Single and paired substitutions in a nanobody directed at a DUF982 domain-containing protein

The target is a DUF982 domain-containing protein from Aminobacter sp. SR38.

Target sequence: MDFAPPVLLKGPGFDLREIRSVADATAWLQEWPVNARSPFWYLASNALQGAVDGTMSTADAREAFEAFCKSSGLLLV

Starting nanobody, numbered sequentially along the chain: EVQLVESGGGVVQPGGSLRLSCVASRIGFDLGDVAWYRQTPGNQRDWLATILRSGISGYADSVKGRFTVSRDNAKNTVYLQMNSLRPEDTALYYCRDYRTGYWGQGTLVTVSS

This is the structural model for those sequences.
Amino acid sequence: MDFAPPVLLKGPGFDLREIRSVADATAWLQEWPVNARSPFWYLASNALQGAVDGTMSTADAREAFEAFCKSSGLLLV
Amino acid sequence: EVQLVESGGGVVQPGGSLRLSCVASRIGFDLGDVAWYRQTPGNQRDWLATILRSGISGYADSVKGRFTVSRDNAKNTVYLQMNSLRPEDTALYYCRDYRTGYWGQGTLVTVSS
């Protein structure tokens, strides 16, 4: 389940990170500190699992993940 | 200033249903991405559900399958449909639009026999 084009983010230390798939986005969310997990984090996590389960499209899961990234100031473009 | 106004709370028996509404206090203010929370005395507010402006939604495990968040953008309203209510769902329920960041006074839901 690929993101085309990839989602571009600031990584830790503001390095460029490319998130290329549902699996990549899921791993990114699991690295996020538990005490900083916002409603957008939970929405993104739910949507990515829905894409894995076939209950949500990859495009919709990407949109939910991007909403989390915007809310956290990570989204480059 | 713009505030969110929750409504639809009340007293209901276990197993019952309620539908909560969330509107902006100012006409012309379009709701963006909205989340529902609830709070019991002495506890932090617990996240329940989020709905994006696009309609994409997600839920906390504690309410998944029983609660449905929805929106009608033509009416500028977000809803929380609560089914199969339990006594532990008794709480003050809040919505929050992520543009404003304000919390309203909430709407009280009491589930008791």
């Amino acid at each position: 389940m690929d993101f085309a084009p990839p989602v571009l983010l600031k990584g830790p230390g503001f390095d460029l990170r490319e998130i290329r798939s549902v699996a990549d986005a899921t791993a990114w969310l699991q690295e996020w500190p538990v005490n900083a997990r916002s409603p957008f984090w939970y929405l993104a996590s739910n949507a990515l699992q829905g894409a894995v389960d076939g209950t949500m499209s990859t495009a919709d899961a990407r949109e939910a993940f991007e909403a989390f990234c915007k809310s956290s100031g990570l989204l480059l473009v | 200033e713009v505030q969110l106004v929750e409504s639809g709370g009340g007293v209901v028996q276990p197993g019952g249903s309620l539908r909560l509404s969330c509107v902006a206090s100012r006409i012309g203010f379009d709701l963006g991405d909205v989340a529902w929370y609830r709070q019991t005395p002495g506890n932090q507010r617990d996240w329940l559900a989020t709905i994006l402006r696009s309609g994409i939604s997600g839920y906390a495990d504690s309410v998944k399958g029983r609660f449905t968040v929805s929106r009608d953008n033509a009416k500028n309203t977000v809803y929380l449909q609560m089914n199969s209510l339990r006594p532990e769902d008794t709480a003050l329920y809040y919505c929050r639009d992520y543009r404003t960041g304000y919390w309203g006074q909430g709407t009280l839901v009491t589930v008791s026999s």

All structures and binding effects described here are computed estimates, not measurements, and would need experimental confirmation.

The first mutant carries D33I in CDR1 of the binder, and its predicted binding is reduced relative to the starting design. The substitution replaces an acidic side chain with a branched, nonpolar one. Neither version is placed on the target reliably enough for contacts to be read, so the structures do not explain the loss. Asp33 is retained.

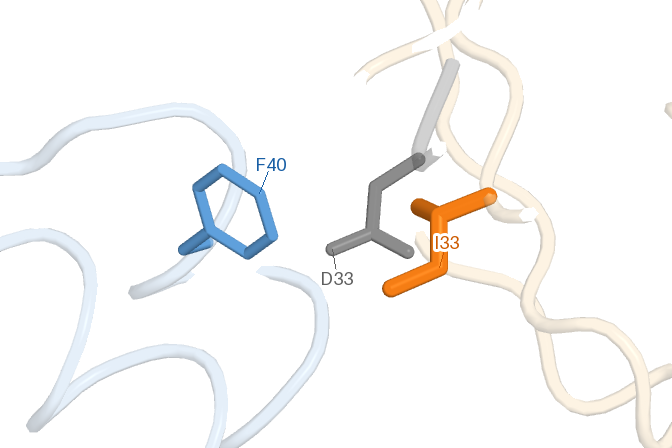
Close-up of D33I, with the old side chain in gray, the new one in orange and target residue Phe40 in blue. Here and below, any dashes link polar atoms that lie close in one sampled model; only those that persist from model to model count as bonds in the text.

The G58E mutant alters CDR2 of the binder, and predicted affinity decreases against the starting design, which remains the current lead. Glycine has no side chain, whereas glutamate brings a long, negatively charged one. Once again the placement is too uncertain, before and after, to assign either residue a role at the interface, and the cause stays open. Gly58 is kept.

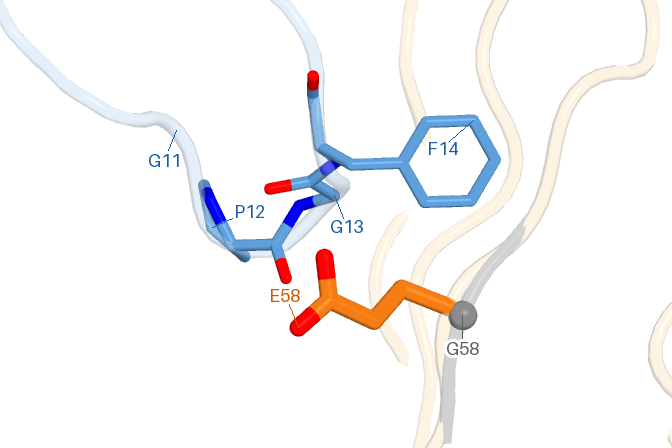
Close-up of G58E, with the old binder laid onto the new pose and target residues Gly11, Pro12, Gly13 and Phe14 drawn.

In the next mutant, T100S shortens a CDR3 side chain of the binder by one methyl group while keeping its hydroxyl. Predicted binding is improved, and the substitution is carried forward into a new current lead. Thr100 could not be assigned contacts in the starting design, and Ser100 makes no lasting contact with the target. The benefit therefore cannot be traced to a direct interaction.

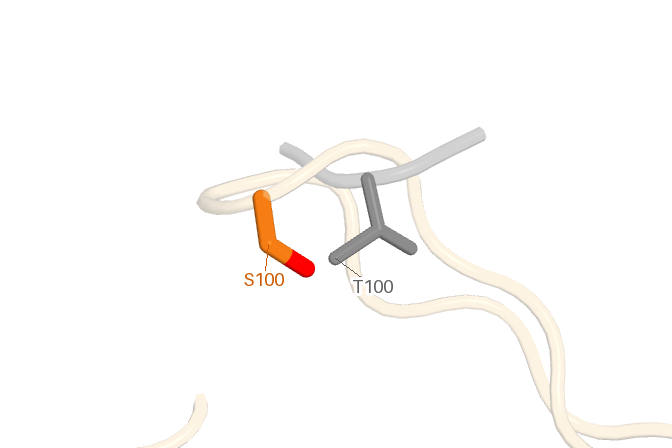
Close-up of T100S, where no target residue is close enough to be drawn.

The I56R mutant, altered in CDR2, shows a large reduction in predicted binding, and the current lead is unchanged. In that lead, binder Ile56 rests against target Asp60 and Glu63. Arginine might be expected to pair with these two acids, yet the mutant has no reliably predicted placement in which it does so. Opposite charge alone does not appear to be enough at this position.

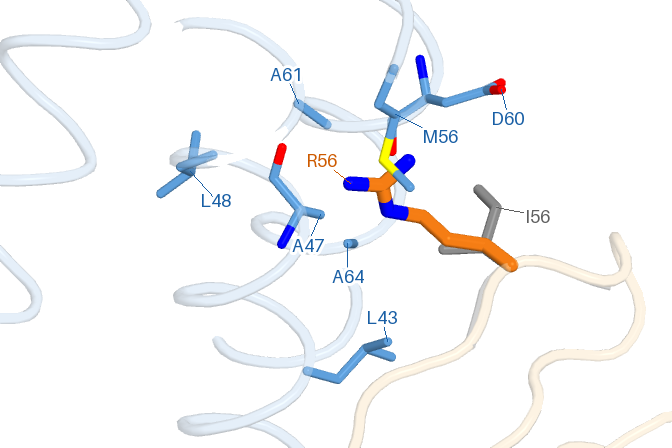
Close-up of I56R, with the variant laid onto the earlier design's pose and target residues including Leu43, Asp60 and Ala64 drawn.

With Y59N, also in CDR2, predicted affinity increases and Asn59 joins the current lead. Binder Tyr59 uses its backbone, not its aromatic ring, to hydrogen-bond with target Asn46. After the substitution that bond is gone, and Asn59 makes only slight contact with the same residue. The visible change is a loss, so the contacts do not account for the improvement.

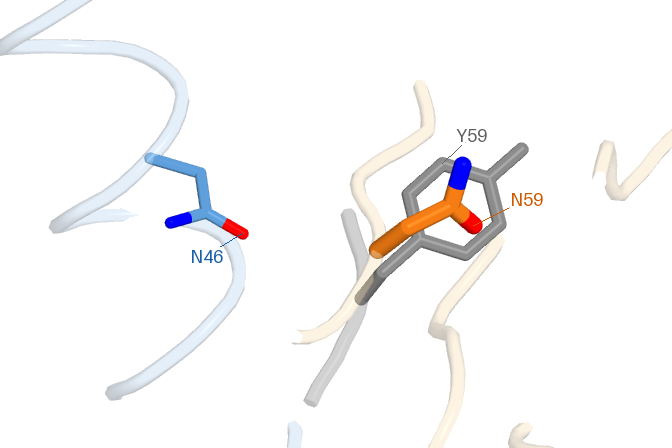
Close-up of Y59N, with target residue Asn46 drawn.

The following mutant carries G58F in CDR2 of the binder, and predicted binding is strongly reduced. Gly58 lies at the margin of the interface in the current lead, making faint contact with target Leu43 and Asn46. Phenylalanine adds a large aromatic side chain, but the mutant's placement is not predicted with confidence, so its contacts cannot be read. Gly58 stays, and the reason for the loss is unresolved.

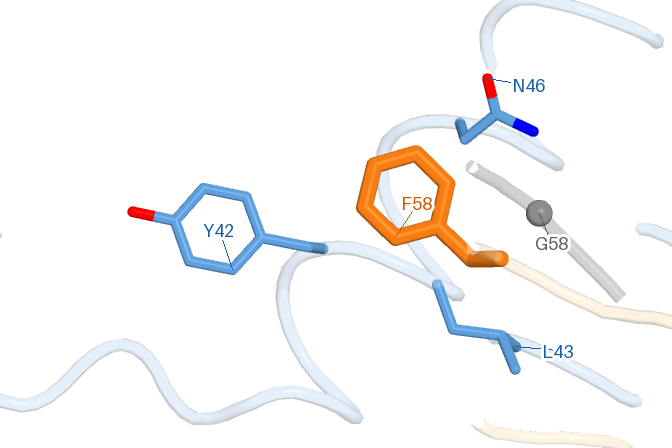
Close-up of G58F, with target residues Tyr42, Leu43 and Asn46 drawn.

A double mutant combines T50V in CDR2 with G101N in CDR3. Predicted affinity increases, and both substitutions enter the current lead. The side chain of binder Thr50 hydrogen-bonds to the backbone of target Pro39 and lies against Leu43; Val50 gives up the hydrogen bond but covers Pro39, Phe40 and Leu43. Binder Ile56 also gains Leu43, while Ala35 and Tyr37 lose Pro39. Residue 101 has no lasting target contact in either form. Better nonpolar packing by valine is a plausible contributor, but the pair was not separated, so neither substitution can be given the credit.

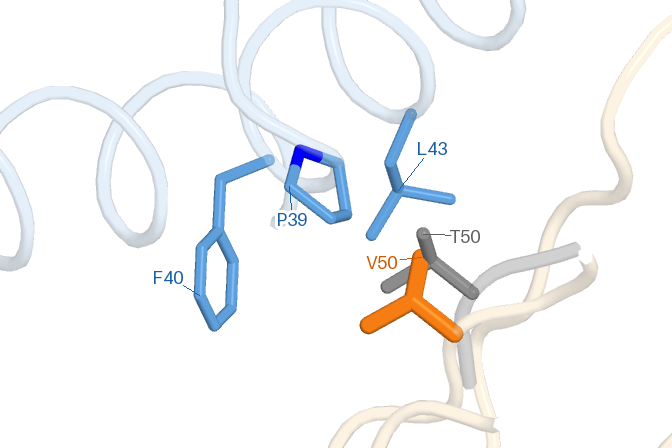
Close-up of T50V, with target residues Pro39, Phe40 and Leu43 drawn.

Another double mutant pairs D33E in CDR1 with Y98F in CDR3, and predicted binding is essentially unchanged. The current lead keeps Asp33 and Tyr98. Both binder positions touch target Phe40 before and after. The simplest inference is that neither the extra length of glutamate nor the loss of the tyrosine hydroxyl matters much, although two opposing effects could also cancel.

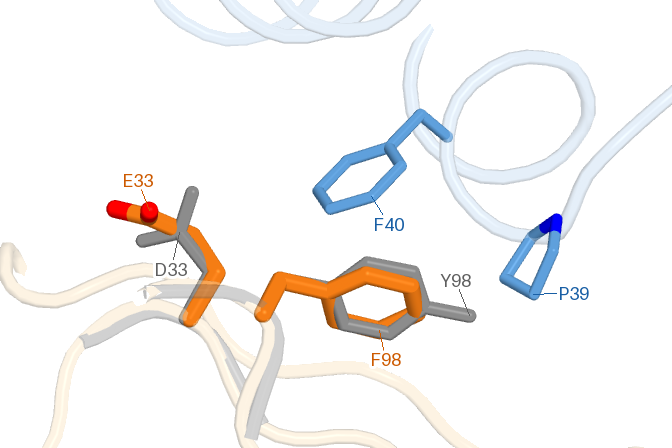
Close-up of D33E and Y98F, with target residues Pro39 and Phe40 drawn.

L52V in CDR2 and Y98N in CDR3 are tested together, and predicted binding is reduced. In the current lead, binder Leu52 packs against target Phe40, Leu43 and Ala67. The smaller Val52 loses Phe40 and makes only light contact with the other two, whereas Asn98 still reaches Phe40. Elsewhere, binder Asp33 gains a salt bridge to target Lys70 and Tyr37 gains Pro39, without rescuing the prediction. Thinner nonpolar packing at position 52 may contribute, but the share of each substitution is unknown. Neither is kept.

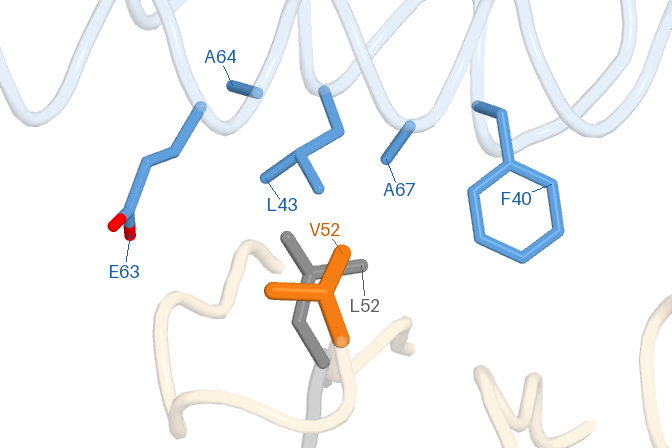
Close-up of L52V, with target residues Phe40, Leu43, Glu63, Ala64 and Ala67 drawn.

In the next mutant G58F is placed on the current lead, which now contains Val50 and Asn101. Predicted binding is improved, and Phe58 is carried forward. Where binder Gly58 only grazes target Leu43, Phe58 packs against Tyr42, Leu43 and Asn46. A broad aromatic surface plausibly suits this mostly nonpolar patch. The same substitution gave a large loss before T50V and G101N were present, so its predicted value depends on the surrounding sequence; which of those two changes matters is not known.

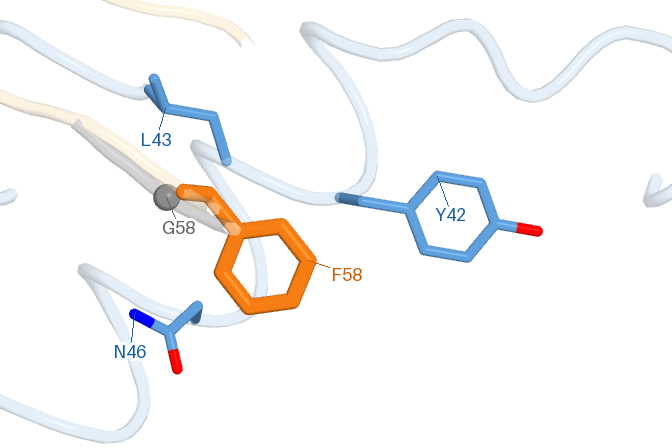
Close-up of G58F in the updated lead, with target residues Tyr42, Leu43 and Asn46 drawn.

The L52D mutant puts an acid in CDR2 of the binder, and predicted affinity decreases. Leu52 contacts target Phe40, Leu43 and Ala67; Asp52 keeps only Leu43. The binder also shifts on the target: Ile56 loses Leu43 and Asp60, and Ser54 loses its hydrogen bond to Glu63, while Asp33 gains Leu43 and Ala35 gains Pro39 and Phe40. A charged side chain is probably a poor replacement for leucine among these nonpolar residues. Leu52 remains.

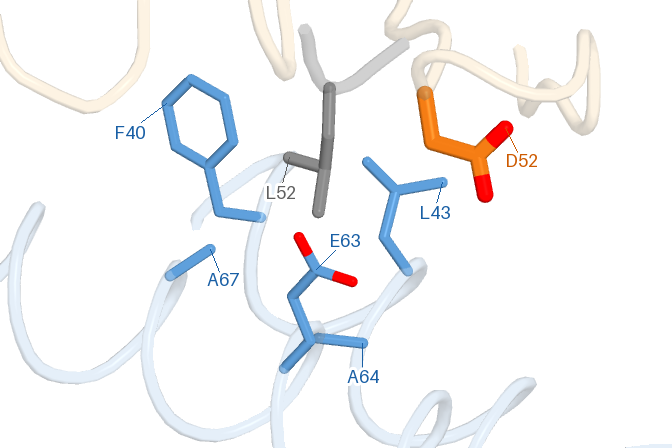
Close-up of L52D, with target residues Phe40, Leu43, Glu63, Ala64 and Ala67 drawn.

L52M in CDR2 and Y98T in CDR3 form the next double mutant, whose predicted binding is strongly reduced. In the current lead, binder Leu52 covers target Phe40, Leu43 and Ala67, and Tyr98 also lies against Phe40. No dependable placement is predicted for the mutant, so the new contacts are unknown. Methionine is nonpolar too, which leaves open whether the loss comes from its different shape, from the missing aromatic ring at position 98, or from both. The lead is unaltered.

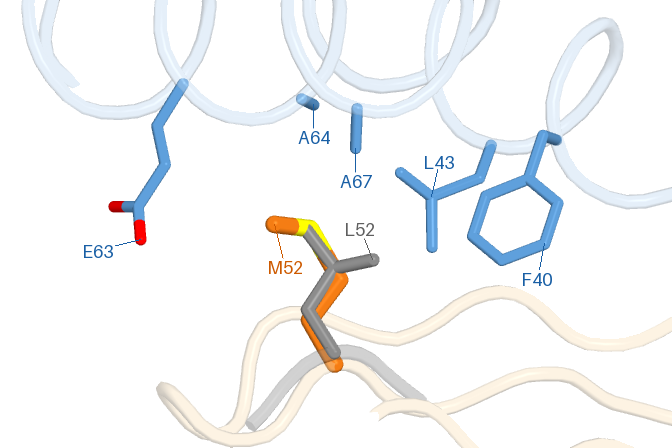
Close-up of L52M, with target residues Phe40, Leu43, Glu63, Ala64 and Ala67 drawn.

For the mutant with D33M in CDR1 and L52R in CDR2, the decrease in predicted affinity is large. Binder Asp33 touches target Phe40 in the current lead, and Leu52 packs on Phe40, Leu43 and Ala67. The altered binder is not confidently placed, so what Met33 and Arg52 would contact cannot be stated. A long, charged arginine is a doubtful fit where leucine meets nonpolar residues, but the two effects are not separated. Both original residues are kept.

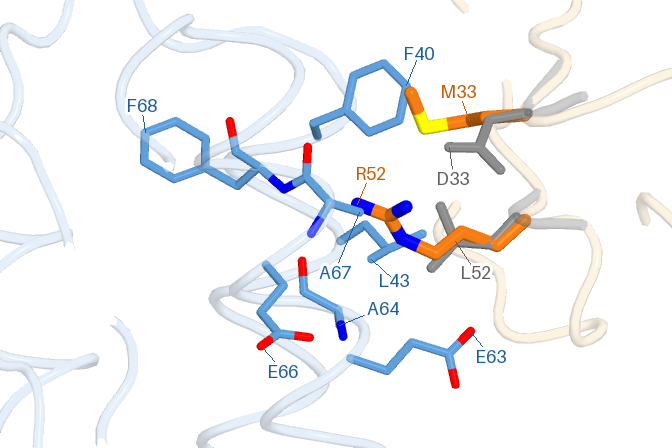
Close-up of D33M and L52R, with the variant laid onto the earlier design's pose and target residues including Phe40, Leu43 and Ala67 drawn.

D33W in CDR1 and F58Y in CDR2 are introduced together, and predicted binding is reduced. Binder Trp33 reaches target Phe40, Ala67 and Lys70, where Asp33 touches only Phe40. Tyr58 retains the contacts of Phe58 with Tyr42, Leu43 and Asn46. The mutant thus gains contacts and still loses predicted affinity, a result the contacts do not explain. Asp33 and Phe58 stay in the lead.

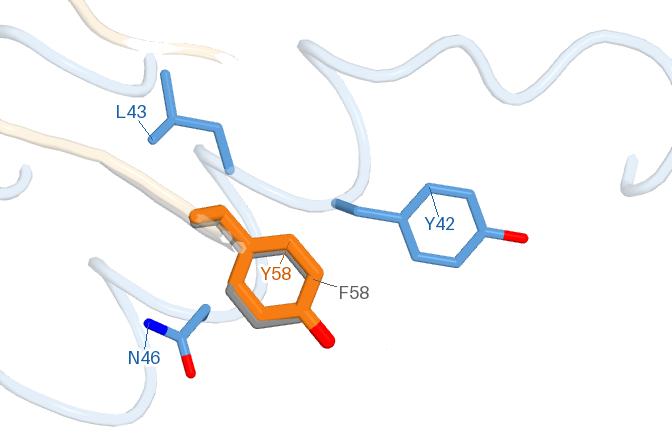
Close-up of F58Y, with target residues Tyr42, Leu43 and Asn46 drawn.

The L52Y mutant, changed in CDR2, has strongly reduced predicted binding. Binder Leu52 sits against target Phe40, Leu43 and Ala67, and tyrosine is both larger and more polar. The mutant's position on the target is not reliably predicted, so no replacement contacts can be described. Excess bulk at this site is a reasonable inference, not an observed clash. The current lead keeps Leu52.

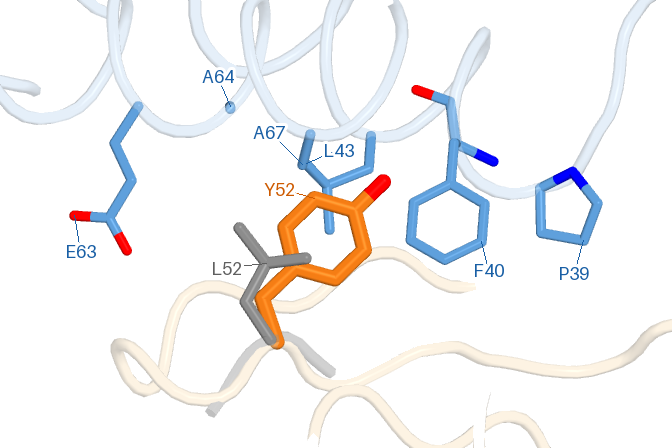
Close-up of L52Y, with the variant laid onto the earlier design's pose and target residues including Phe40, Leu43 and Ala67 drawn.

With D33V in CDR1, predicted affinity falls by a large margin. Binder Val33 touches target Phe40, Glu63 and Ala67, more than Asp33 does, but the binder shifts. Leu52 loses Phe40 and Ala67 and moves onto Ala64, and Ser54 loses its hydrogen bond to Glu63; Ala35 gains Phe40 and Tyr37 gains Pro39. The nonpolar side chain may favor a placement that costs more at Leu52 and Ser54 than it returns. Asp33 is retained.

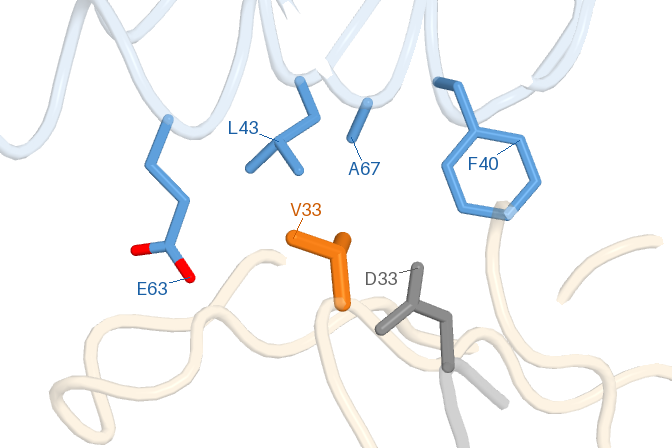
Close-up of D33V, with target residues Phe40, Leu43, Glu63 and Ala67 drawn.

Y98L changes CDR3 of the binder alone, and predicted binding is reduced. Tyr98 and Leu98 both pack against target Phe40, so the contact persists while its character changes. Leucine is nonpolar but lacks an aromatic ring, and ring-to-ring packing with Phe40 may be what is missed. That reading agrees with the unchanged result when phenylalanine was present here alongside D33E. Tyr98 remains in the lead.

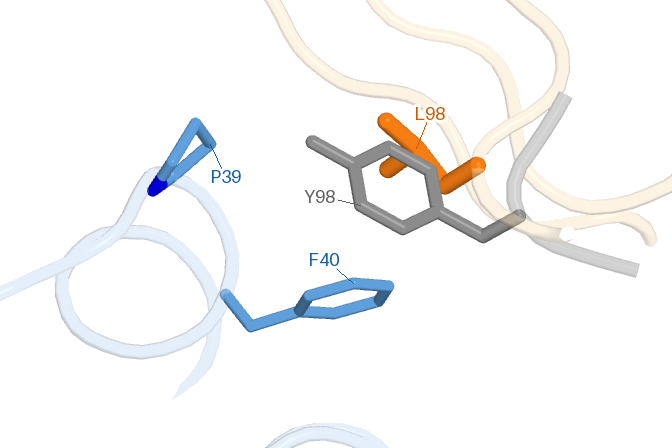
Close-up of Y98L, with target residues Pro39 and Phe40 drawn.

The mutant combining V50T and F58S, both in CDR2, shows a large drop in predicted binding. Binder Val50 covers target Pro39, Phe40 and Leu43, but Thr50 keeps only Leu43. Phe58 packs on Tyr42, Leu43 and Asn46; Ser58 keeps Leu43 and forms a hydrogen bond with Asn46. That polar contact does not offset the loss of nonpolar cover, which is the likely cause, though the contribution of each position is unresolved. Neither substitution is adopted.

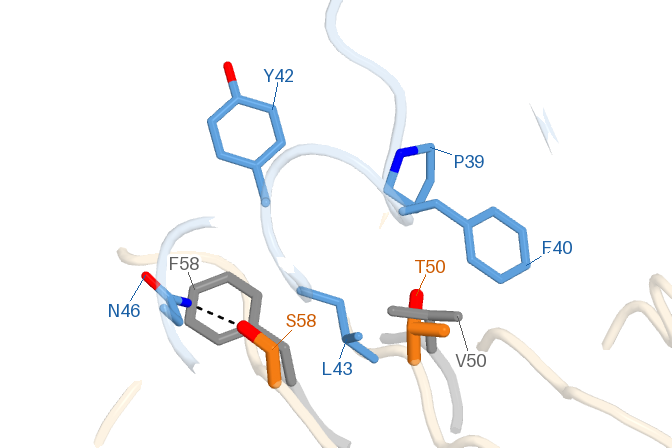
Close-up of V50T and F58S, with target residues Pro39, Phe40, Tyr42, Leu43 and Asn46 drawn.

The best design overall is therefore the lead that gained G58F, which also carries T100S, Y59N, T50V and G101N. Its predicted binding is far better than that of the starting design, and its modelled interface is held with moderate confidence.

Final nanobody sequence: EVQLVESGGGVVQPGGSLRLSCVASRIGFDLGDVAWYRQTPGNQRDWLAVILRSGISFNADSVKGRFTVSRDNAKNTVYLQMNSLRPEDTALYYCRDYRSNYWGQGTLVTVSS

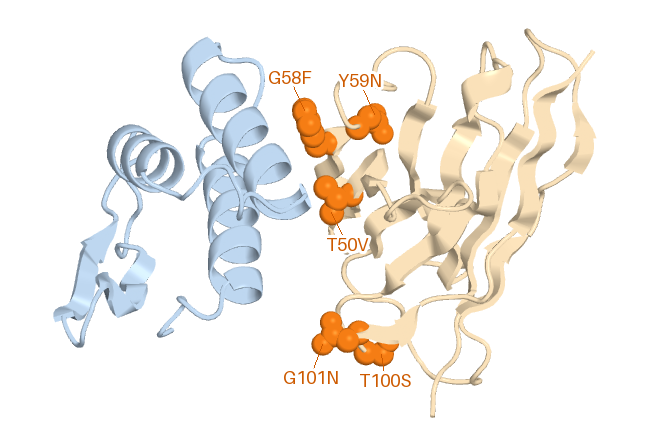
The whole final complex, with the target in pale blue, the binder in pale orange and the side chains that differ from the start as orange spheres.

Taken together, the predictions favor a binder that lays a compact nonpolar surface from CDR2 over the target's helices, chiefly Pro39, Phe40, Tyr42, Leu43 and Ala67. Leucine is favored at binder position 52: aspartate and tyrosine each reduce predicted binding alone, and valine, methionine and arginine do so in pairs. At position 50, valine is preferred over threonine, although it was always tested with another substitution. Phenylalanine suits position 58 in the final sequence context, but not in the earlier one; glutamate was unfavorable in the starting design, and serine and tyrosine appeared only in losing pairs.

Position 98 favors an aromatic side chain against target Phe40, with leucine a poorer substitute. Position 33 favors an acid: isoleucine and valine each reduce predicted binding, while glutamate is tolerated alongside Y98F. Isoleucine is favored at position 56, beside target Leu43, Asp60 and Glu63, and arginine is best avoided there. Binder Trp47, which packs on Pro39 and Tyr42, and Ser54, which hydrogen-bonds to Glu63, also support the modelled interface, but neither was varied. The gains from T100S and Y59N have no visible contact basis, and that of G101N, if any, is unknown. Extra contacts are not a sufficient guide either, since D33V and the D33W pair both gained some at position 33 and lost predicted affinity.